Minibinder mutations at the surface of Thermotoga petrophila RuvC

The binder covers a helix, the loop leading into it, and a neighboring patch of polar and charged residues on the crossover junction endodeoxyribonuclease RuvC from Thermotoga petrophila.

Target sequence: MRILGVDPGYGIVGIGIIEVSGNRISHVFHGTIETPKDLPAEKRLKRIYEEFLKVLERFSPDECAMEKLFFVKNVTTAIGVGEARGVLLLALAEKNIPVFEYAPNEVKVSLSGYGRASKKQIQENIKRFLNLSEIPRPDDAADALAIAWCHALQSRARRVTHGEN

Starting binder, 93 residues: EKDVSEMTKEELFKEIGKANLVFNQAGSSPEINKLRKRVAKRAVEAQNELVKRGELDFDDEDSMIKFEKEIKKFEGIPDEEIIEELEAIKAKQ

The predicted pose of the binder on its target:
């Protein structure tokens, strides 16, 4: 099963892809979609949509995980993230890829066992758990891998709960 | 519309929950983006009111964890007005 993690941050969309095979979880890809700040909003959204479709076509993920949107103190940022999220969800719907959402605390707990883990601890654990040679960069792509990892663990827990409980 | 200074804590979290519902909709039509802008502005106003009351601090991790838990309490509560508005937008498409 291939899992796509998405971090729909303002101006930068984080992409992380992992493969689950039995009890093994392995890295497939990480990267970002970035749009120039000087493009009109509609052209930025179109570019996000088109680049995201290319990711979906290239990697053919079975499921997508996103972080739940929590509002920031800036209205302009909140609007931009919400609009970007809308085009990402549209592309996923067109490819019939189901979307699962996780709170930031759920993601941290999946990687460290507790919700107050530092950013550095989370990044070191991503590197270790996915057997990477270096901490993934940029931070938005590392965050997307963390979201994908959270979903991999949560989907395993759901199968165990349904099968045994 | 009721001013956020007059809202209860429960009402403030409901405004934030409306925004989450709208932001989980697919699409980029002018109509849905206009709705996103409206609910985003209200949600930020609600968050700023919580900050003013000392009930939220964006710079404090413990406060943000509490905020995350509070928002979860309202995620399953339907908002008929927003649902009707979303349905009207989808029917127009």
């Amino acid at each position: 099963m291939r899992i796509l993690g998405v971090d729909p941050g303002y101006g930068i969309v984080g992409i992380g892809i992992i493969e689950v095979s039995g009890n093994r979880i392995s890295h497939v890809f990480h990267g970002t979609i970035e749009t120039p700040k000087d493009l009109p909003a509609e052209k930025r959204l179109k570019r996000i949509y088109e680049e995201f479709l290319k990711v979906l076509e290239r990697f053919s993920p079975d499921e997508c995980a996103m972080e739940k949107l929590f509002f920031v103190k800036n209205v302009t940022t909140a609007i931009g993230v919400g609009e970007a999220r809308g085009v990402l969800l549209l592309a996923l719907a067109e490819k019939n890829i189901p979307v699962f959402e996780y709170a930031p605390n759920e993601v941290k707990v999946s990687l460290s066992g507790y919700g107050r883990a530092s950013k550095k601890q989370i990044q070191e654990n991503i590197k270790r758990f996915l057997n990477l040679s270096e901490i993934p960069r940029p931070d938005d792509a590392a965050d997307a891998l963390a979201i994908a990892w959270c979903h991999a663990l949560q989907s395993r827990a759901r199968r165990v709960t349904h099968g045994e409980n | 519309e009721k001013d956020v200074s007059e809202m209860t804590k429960e009402e403030l979290f409901k405004e934030i929950g409306k925004a989450n519902l709208v932001f989980n909709q697919a699409g980029s039509s002018p109509e849905i983006n206009k709705l996103r802008k409206r609910v985003a502005k209200r949600a930020v106003e609600a968050q700023n009111e919580l900050v003013k009351r000392g009930e939220l601090d964006f710079d404090d991790e413990d406060s943000m964890i509490k905020f995350e838990k509070e928002i979860k309490k309202f995620e399953g509560i339907p908002d008929e007005e927003i649902i009707e508005e979303l349905e009207a937008i989808k029917a127009k498409q």

On the target, the loop carries Phe70 and Phe71, the helix presents residues from Val75 to Leu90, and the polar patch includes Glu101, Asn105, Glu106, Lys108 and Arg116. All structures and effects here are computed predictions, evaluated at the interface, rather than measurements. Each mutant is built from and compared with the reference, the best design so far, and its mutations carry forward only if it becomes the new reference.

1. Changing binder Gly27 to His, Arg36 to His and Lys37 to Met is predicted to impair binding severely. In the reference, loop residue Gly27 forms a backbone hydrogen bond with target Gly86, while in helix 2 Arg36 grazes the target helix and Lys37 rests on target Ile79. The mutant cannot be placed reliably, so its contacts offer no explanation.

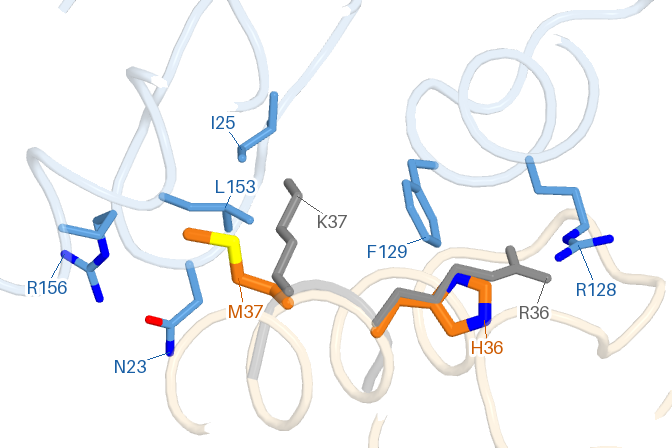
Binder Lys37 to Met and Arg36 to His, with the old binder overlaid on the new pose, showing old side chains in gray, new ones in orange, and target residues including Arg128, Phe129 and Leu153 in blue. Here and below, any dashes link polar atoms that lie close in one sampled model; the text follows the consensus of the predictions, so the two can differ.

2. Binder Asn24 to Tyr with Ala40 to Leu is expected to reduce affinity. Asn24, in helix 1, hydrogen bonds to target Arg85 and Glu101, and tyrosine keeps only the Glu101 bond. Leu40, in helix 2, now lies against target Ala78, which binder Phe23 leaves, suggesting that the added bulk displaces existing packing.

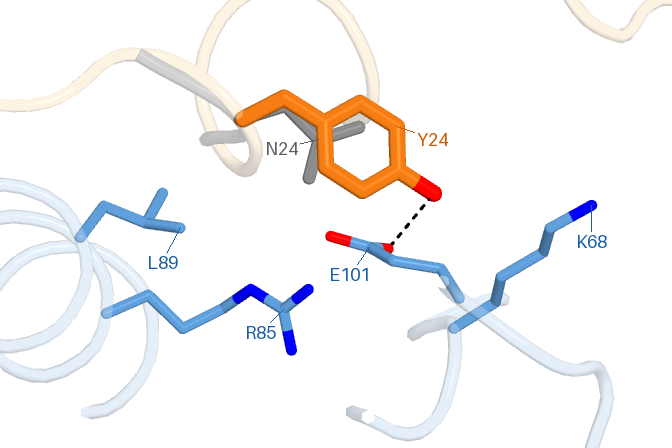
Binder Asn24 to Tyr, with target Lys68, Arg85, Leu89 and Glu101.

3. Together, binder Gly27 to Tyr and Arg36 to His are predicted to weaken binding greatly. The loop loses its backbone hydrogen bond to target Gly86, and adjacent binder Ala26 parts from target Leu90. His36, like the arginine, only skims the target. A crowded loop is plausible, though the two mutations are not separated here.

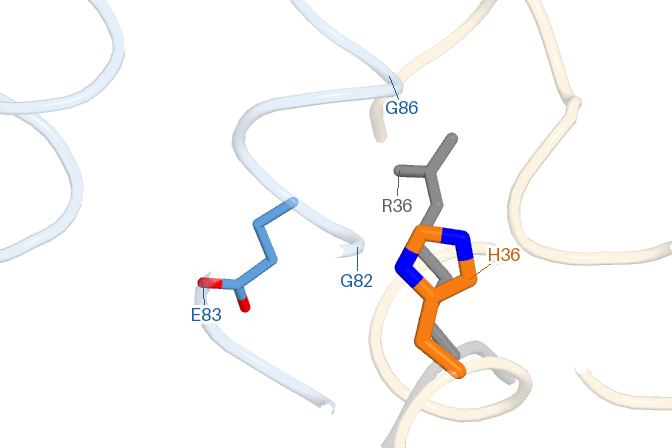
Binder Arg36 to His, with target Gly82, Glu83 and Gly86.

4. In binder helix 3, Glu68 to His is predicted to diminish binding. Glutamate lies against target Phe70, Pro104 and Asn105 and hydrogen bonds to the Asn105 backbone, whereas histidine contacts target Ala103 instead. Binder Asn24 and Gln47 also lose hydrogen bonds. A flexible carboxylate probably suits this backbone site better than a ring does.

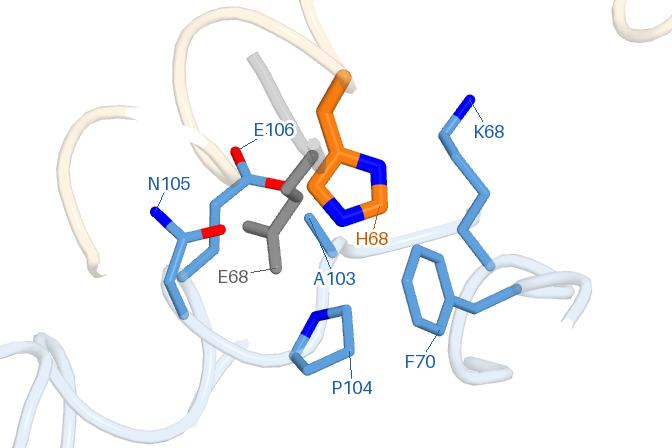
Binder Glu68 to His, with target Phe70, Ala103, Pro104 and Asn105.

5. Binder Asn24 to Ser plus Lys72 to Met is predicted to improve binding. Serine keeps the hydrogen bond to target Glu101, and target Arg85 trades its bond to position 24 for a backbone hydrogen bond with binder Phe23. In helix 3, Met72 gives up a salt bridge to target Glu106 and brushes target Lys68, Phe70 and Ala103. Removing a positive charge near Lys68 may help, but neither mutation is tested alone. This mutant becomes the reference.

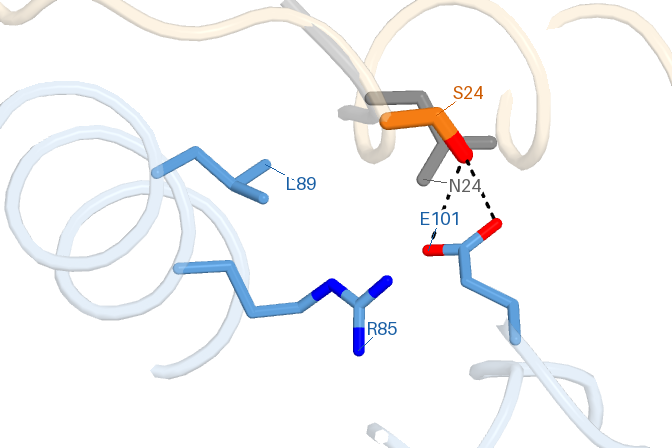
Binder Asn24 to Ser, with target Arg85, Leu89 and Glu101.

6. Mutating binder Ala26 to Pro is predicted to leave binding about the same. Either loop residue sits against target Leu89 and Leu90, a nonpolar patch that appears to accept both small side chains.

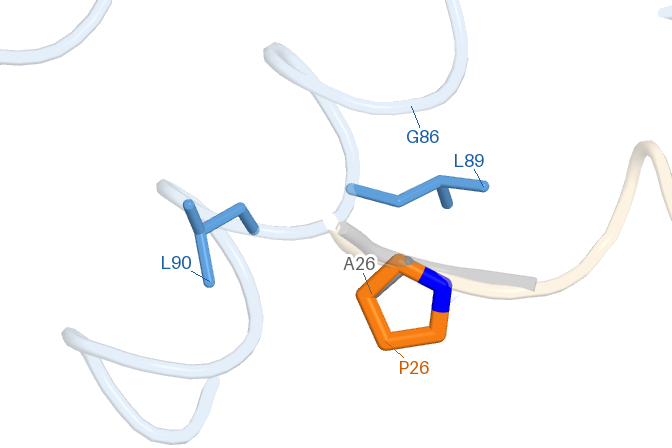
Binder Ala26 to Pro, with target Gly86, Leu89 and Leu90.

7. In binder helix 2, Asn33 to Arg with Gln47 to Glu is expected to reduce affinity. Arg33 adds a salt bridge to the existing contact with target Glu83. Glu47 keeps the hydrogen bond to the target Val72 backbone, adds another to the Lys73 backbone, and meets target Phe71. Although binder Glu61 loses its packing against target Arg116, the contacts mostly look favorable and do not explain the result.

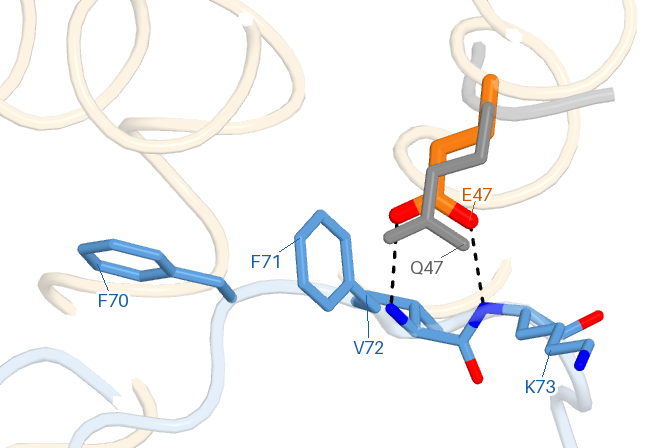
Binder Gln47 to Glu, with target Phe70, Phe71, Val72 and Lys73.

8. Combining binder Asn20 to Gln, Ala26 to Pro and Ile83 to Val is predicted to boost binding slightly. In helix 1, the longer Gln20 stays against target Phe70 and hydrogen bonds to the target Leu69 backbone. Pro26, neutral by itself, keeps its leucine contacts, and Val83 in helix 4 has no lasting contact with the target. Gln20 is a plausible but unproven source of the gain. All three mutations enter the reference.

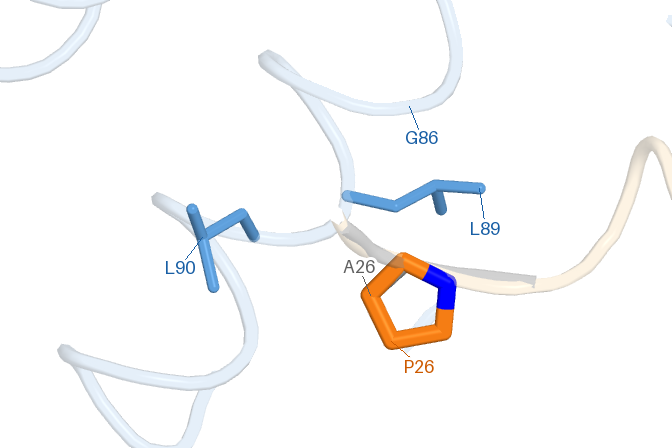
Binder Ala26 to Pro, beside target Gly86, Leu89 and Leu90.

9. The mutant with binder Ser28 to Ala, Glu68 to Phe and Glu75 to Phe is predicted to diminish binding sharply. Ala28, in the loop, remains at the fringe of target Val87. Both helix 3 phenylalanines touch the target, but Phe68 loses the hydrogen bond to target Asn105 and Phe75 the salt bridge to target Lys68. Nonpolar contact seems a poor substitute for these polar links.

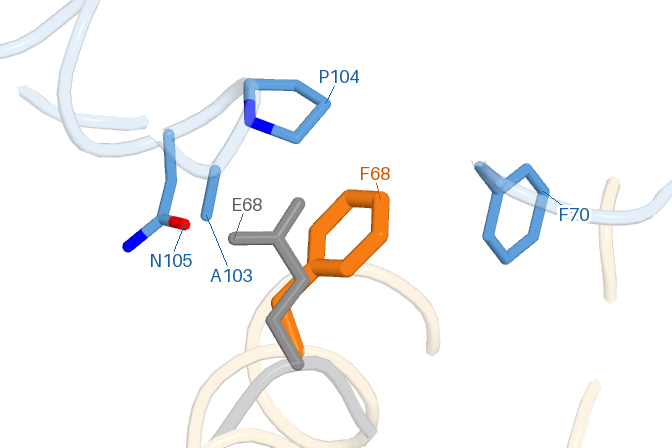
Binder Glu68 to Phe, with target Phe70, Ala103, Pro104 and Asn105.

10. Binder Gln20 to Phe, Val44 to Leu and Gln47 to Ile are jointly predicted to impair binding severely. In the reference, the glutamines hydrogen bond to the target backbone at Leu69 and Val72, and Val44 in helix 2 meets target Asn74 and Val75. The new side chains cannot form such bonds, but with no trustworthy model of the complex the cause is uncertain.

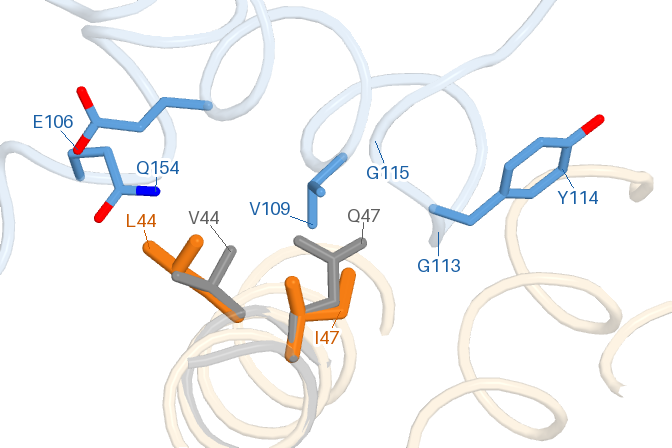
Binder Gln47 to Ile and Val44 to Leu, with the old binder overlaid on the new pose and target Glu106, Val109, Tyr114 and Gln154 drawn.

11. Pairing binder Phe23 to Trp with Lys37 to Val is predicted to weaken binding. Trp23, in helix 1, retains contact with target Leu69, Ala78 and Arg85 and also reaches target Val72, while Val37 stays on target Ile79. Binder Gln47 loses its hydrogen bond to the Val72 backbone, perhaps because the larger ring nudges that loop.

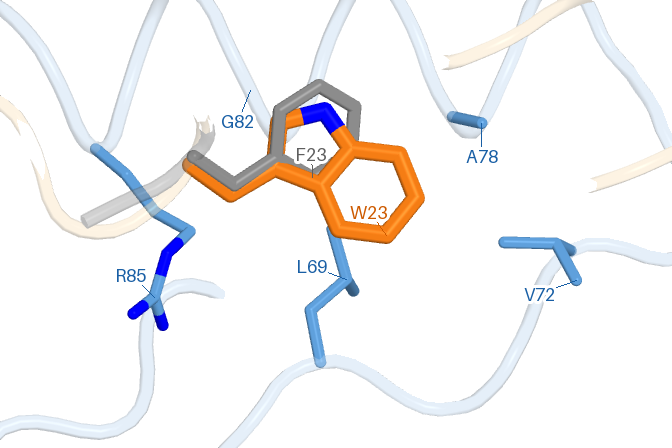
Binder Phe23 to Trp, with target Leu69, Val72, Ala78, Gly82 and Arg85.

12. Changing binder Lys37 to Gly, Glu68 to Gln and Met72 to Arg is expected to reduce affinity. Glycine gives up most contact with target Ile79 and may destabilize helix 2. Gln68 preserves the hydrogen bond to target Asn105. Arg72 forms a salt bridge with target Glu106 but brings positive charge close to target Lys68. Binder Gln20 and Gln47 also lose their bonds to target Leu69 and Val72, leaving several possible causes.

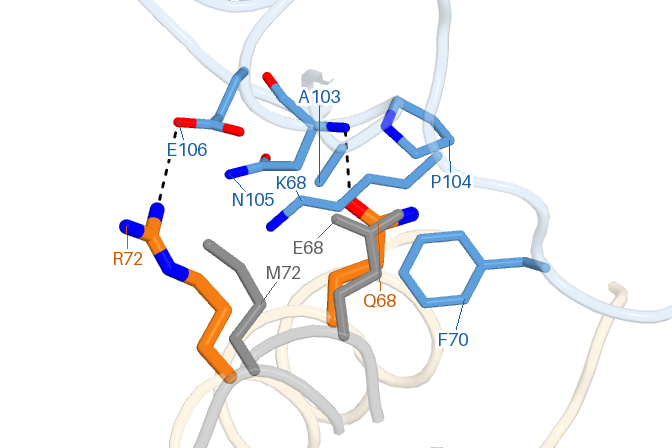
Binder Glu68 to Gln and Met72 to Arg, with target Lys68, Phe70, Asn105 and Glu106.

13. Phe67 to Leu, in binder helix 3, is predicted to strengthen binding. Phenylalanine presses on target Phe70, whereas leucine only grazes target Phe71. Elsewhere, binder Ile16 gains contact with target Phe70, binder Gln20 with target Lys68, and binder Leu56 with target Phe71. The smaller side chain probably lets the rest of the binder close around the target loop. This mutant becomes the reference.

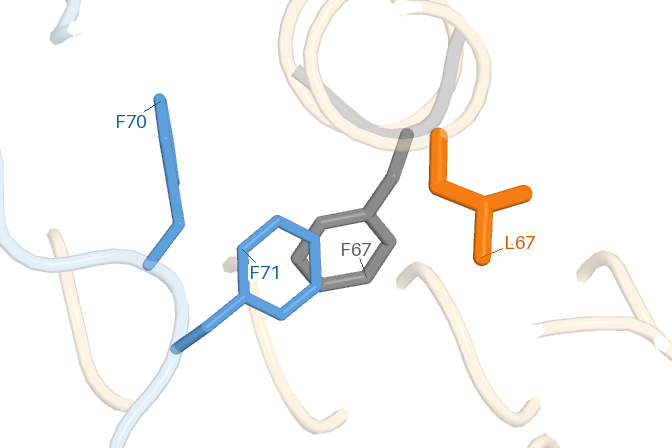
Binder Phe67 to Leu, with target Phe70 and Phe71.

14. Binder Ile65 to Trp is expected to leave affinity essentially unchanged. This helix 3 isoleucine touches target Asn105 and Gly115, and tryptophan keeps only the Asn105 contact. The ring appears to be tolerated without finding anything new to cover, and the reference retains Ile65.

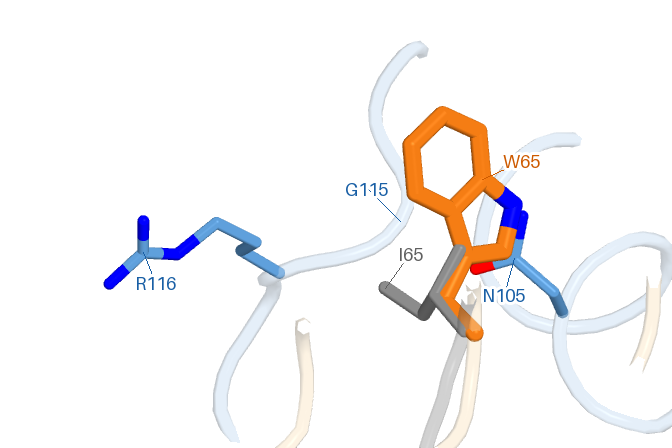
Binder Ile65 to Trp, with target Asn105, Gly115 and Arg116.

15. Mutating binder Gly27 to Thr is predicted to weaken binding greatly. The backbone hydrogen bond to target Gly86 disappears, as does the one between binder Phe23 and target Arg85. Two facing glycines allow backbones to approach closely, and a side chain probably holds them apart. This also fits the mutants containing His27 and Tyr27.

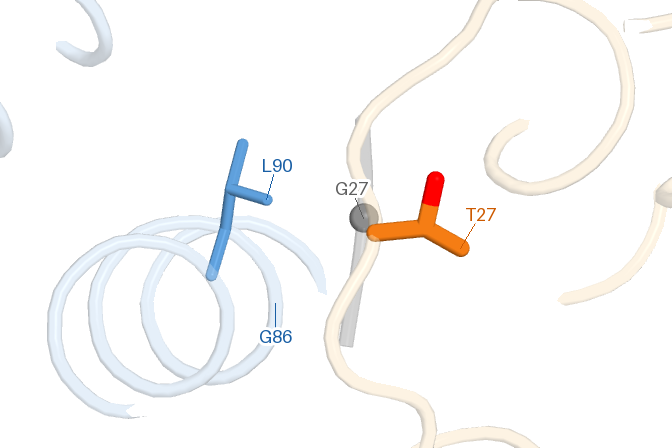
Binder Gly27 to Thr, with target Gly86 and Leu90.

16. Binder Gln20 to Trp, Met72 to Trp and Glu75 to Trp together are predicted to diminish binding sharply. The rings lie against target Lys68, Phe70 or both, but the salt bridge from binder position 75 to target Lys68 is gone. Binder Glu68 also leaves target Asn105, and binder Ile16 leaves target Phe70, which suggests overcrowding.

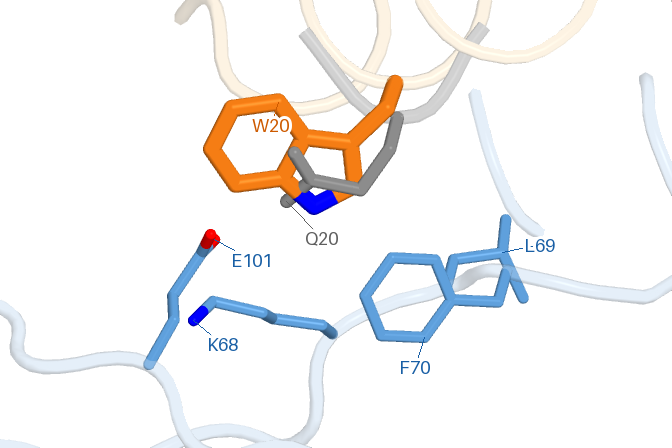
Binder Gln20 to Trp, with target Lys68, Leu69, Phe70 and Glu101.

17. In binder helix 2, Lys37 to Glu is predicted to have little effect on binding. Both residues lean on target Ile79, so the contact likely depends on the side chain's hydrocarbon stem more than its charge. The reference keeps Lys37.

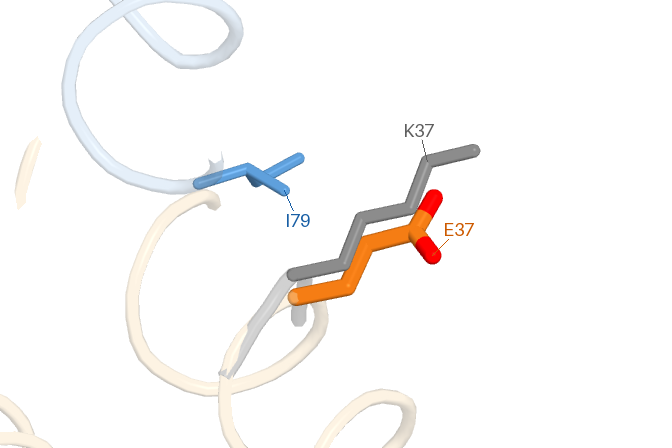
Binder Lys37 to Glu, with target Ile79.

18. Combining binder Ser24 to Val, Gln47 to Met and Glu68 to Arg is expected to reduce affinity drastically. The original residues hydrogen bond to target Glu101, the Val72 backbone and the Asn105 backbone, respectively. Removing two polar groups and reversing a charge could disrupt those links, but the mutant's placement is too uncertain to tell.

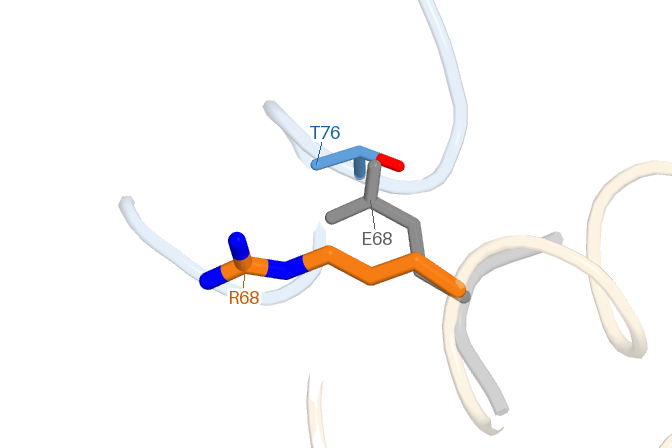
Binder Glu68 to Arg, with the old binder overlaid on the new pose and target Thr76 drawn.

19. The mutant with binder Ser28 to Val, Arg36 to Asp and Asp62 to Tyr is predicted to impair binding severely. Val28 gains packing against target Glu83, Gly86 and Val87, but binder positions 36 and 23 both lose contact with target Gly82. In helix 3, Tyr62 touches target Arg116 without the former salt bridge. That lost charge pair, bulk in the loop, or repulsion between binder Asp36 and target Glu83 could each contribute.

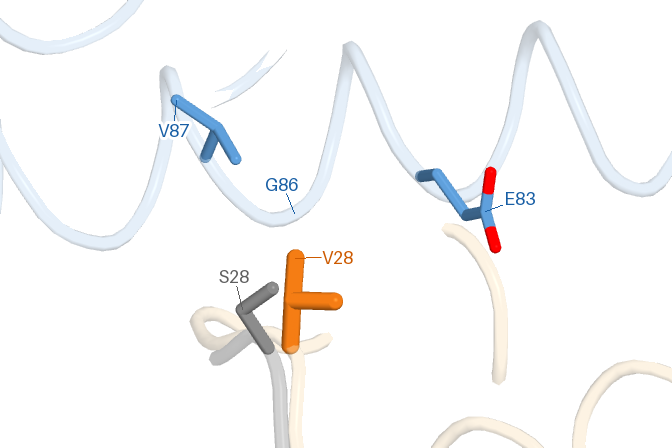
Binder Ser28 to Val, with target Glu83, Gly86 and Val87.

The best design overall is mutant 13, which carries Asn20 to Gln, Asn24 to Ser, Ala26 to Pro, Phe67 to Leu, Lys72 to Met and Ile83 to Val. Together these mutations are expected to enhance affinity greatly over the starting binder, and the interface is modelled with confidence.

Final binder sequence: EKDVSEMTKEELFKEIGKAQLVFSQPGSSPEINKLRKRVAKRAVEAQNELVKRGELDFDDEDSMIKLEKEIMKFEGIPDEEIVEELEAIKAKQ

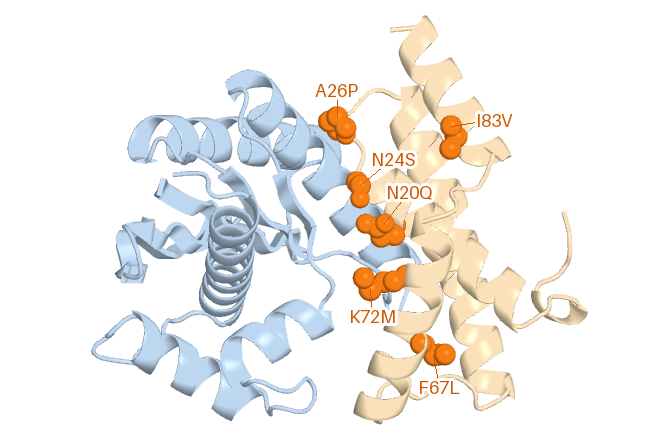
The whole final complex, with the target in pale blue, the binder in pale orange, and side chains that differ from the start as orange spheres.

Along the target helix, the predictions favor a close fit, most clearly glycine at binder position 27 opposite target Gly86. Nearby they favor alanine or proline at 26 against target Leu89 and Leu90, phenylalanine at 23 against target Leu69, Ala78 and Gly82, and a small polar residue at 24 for target Glu101.

Around target Phe70 and Phe71, they favor a nonpolar lining formed by binder Ile16, Leu56, Phe58, Met64, Ile71 and Met72, with leucine preferred to phenylalanine at 67. Polar binder residues border this lining: Gln20 lies against target Lys68 and Phe70, while Gln47 and Glu68 hydrogen bond to the target backbone at Val72 and Asn105. Acidic residues at binder positions 61, 62 and 75 pair with target Lys108, Arg116 and Lys68, respectively.

The predictions disfavor adding a side chain at binder position 27 and placing histidine at 68. Less directly, since these mutations come in groups, they disfavor clustering large rings around the target loop and exchanging its polar partners for nonpolar bulk. Binder positions 37 and 65 offer more freedom, accepting glutamate and tryptophan, respectively, with little change in predicted binding.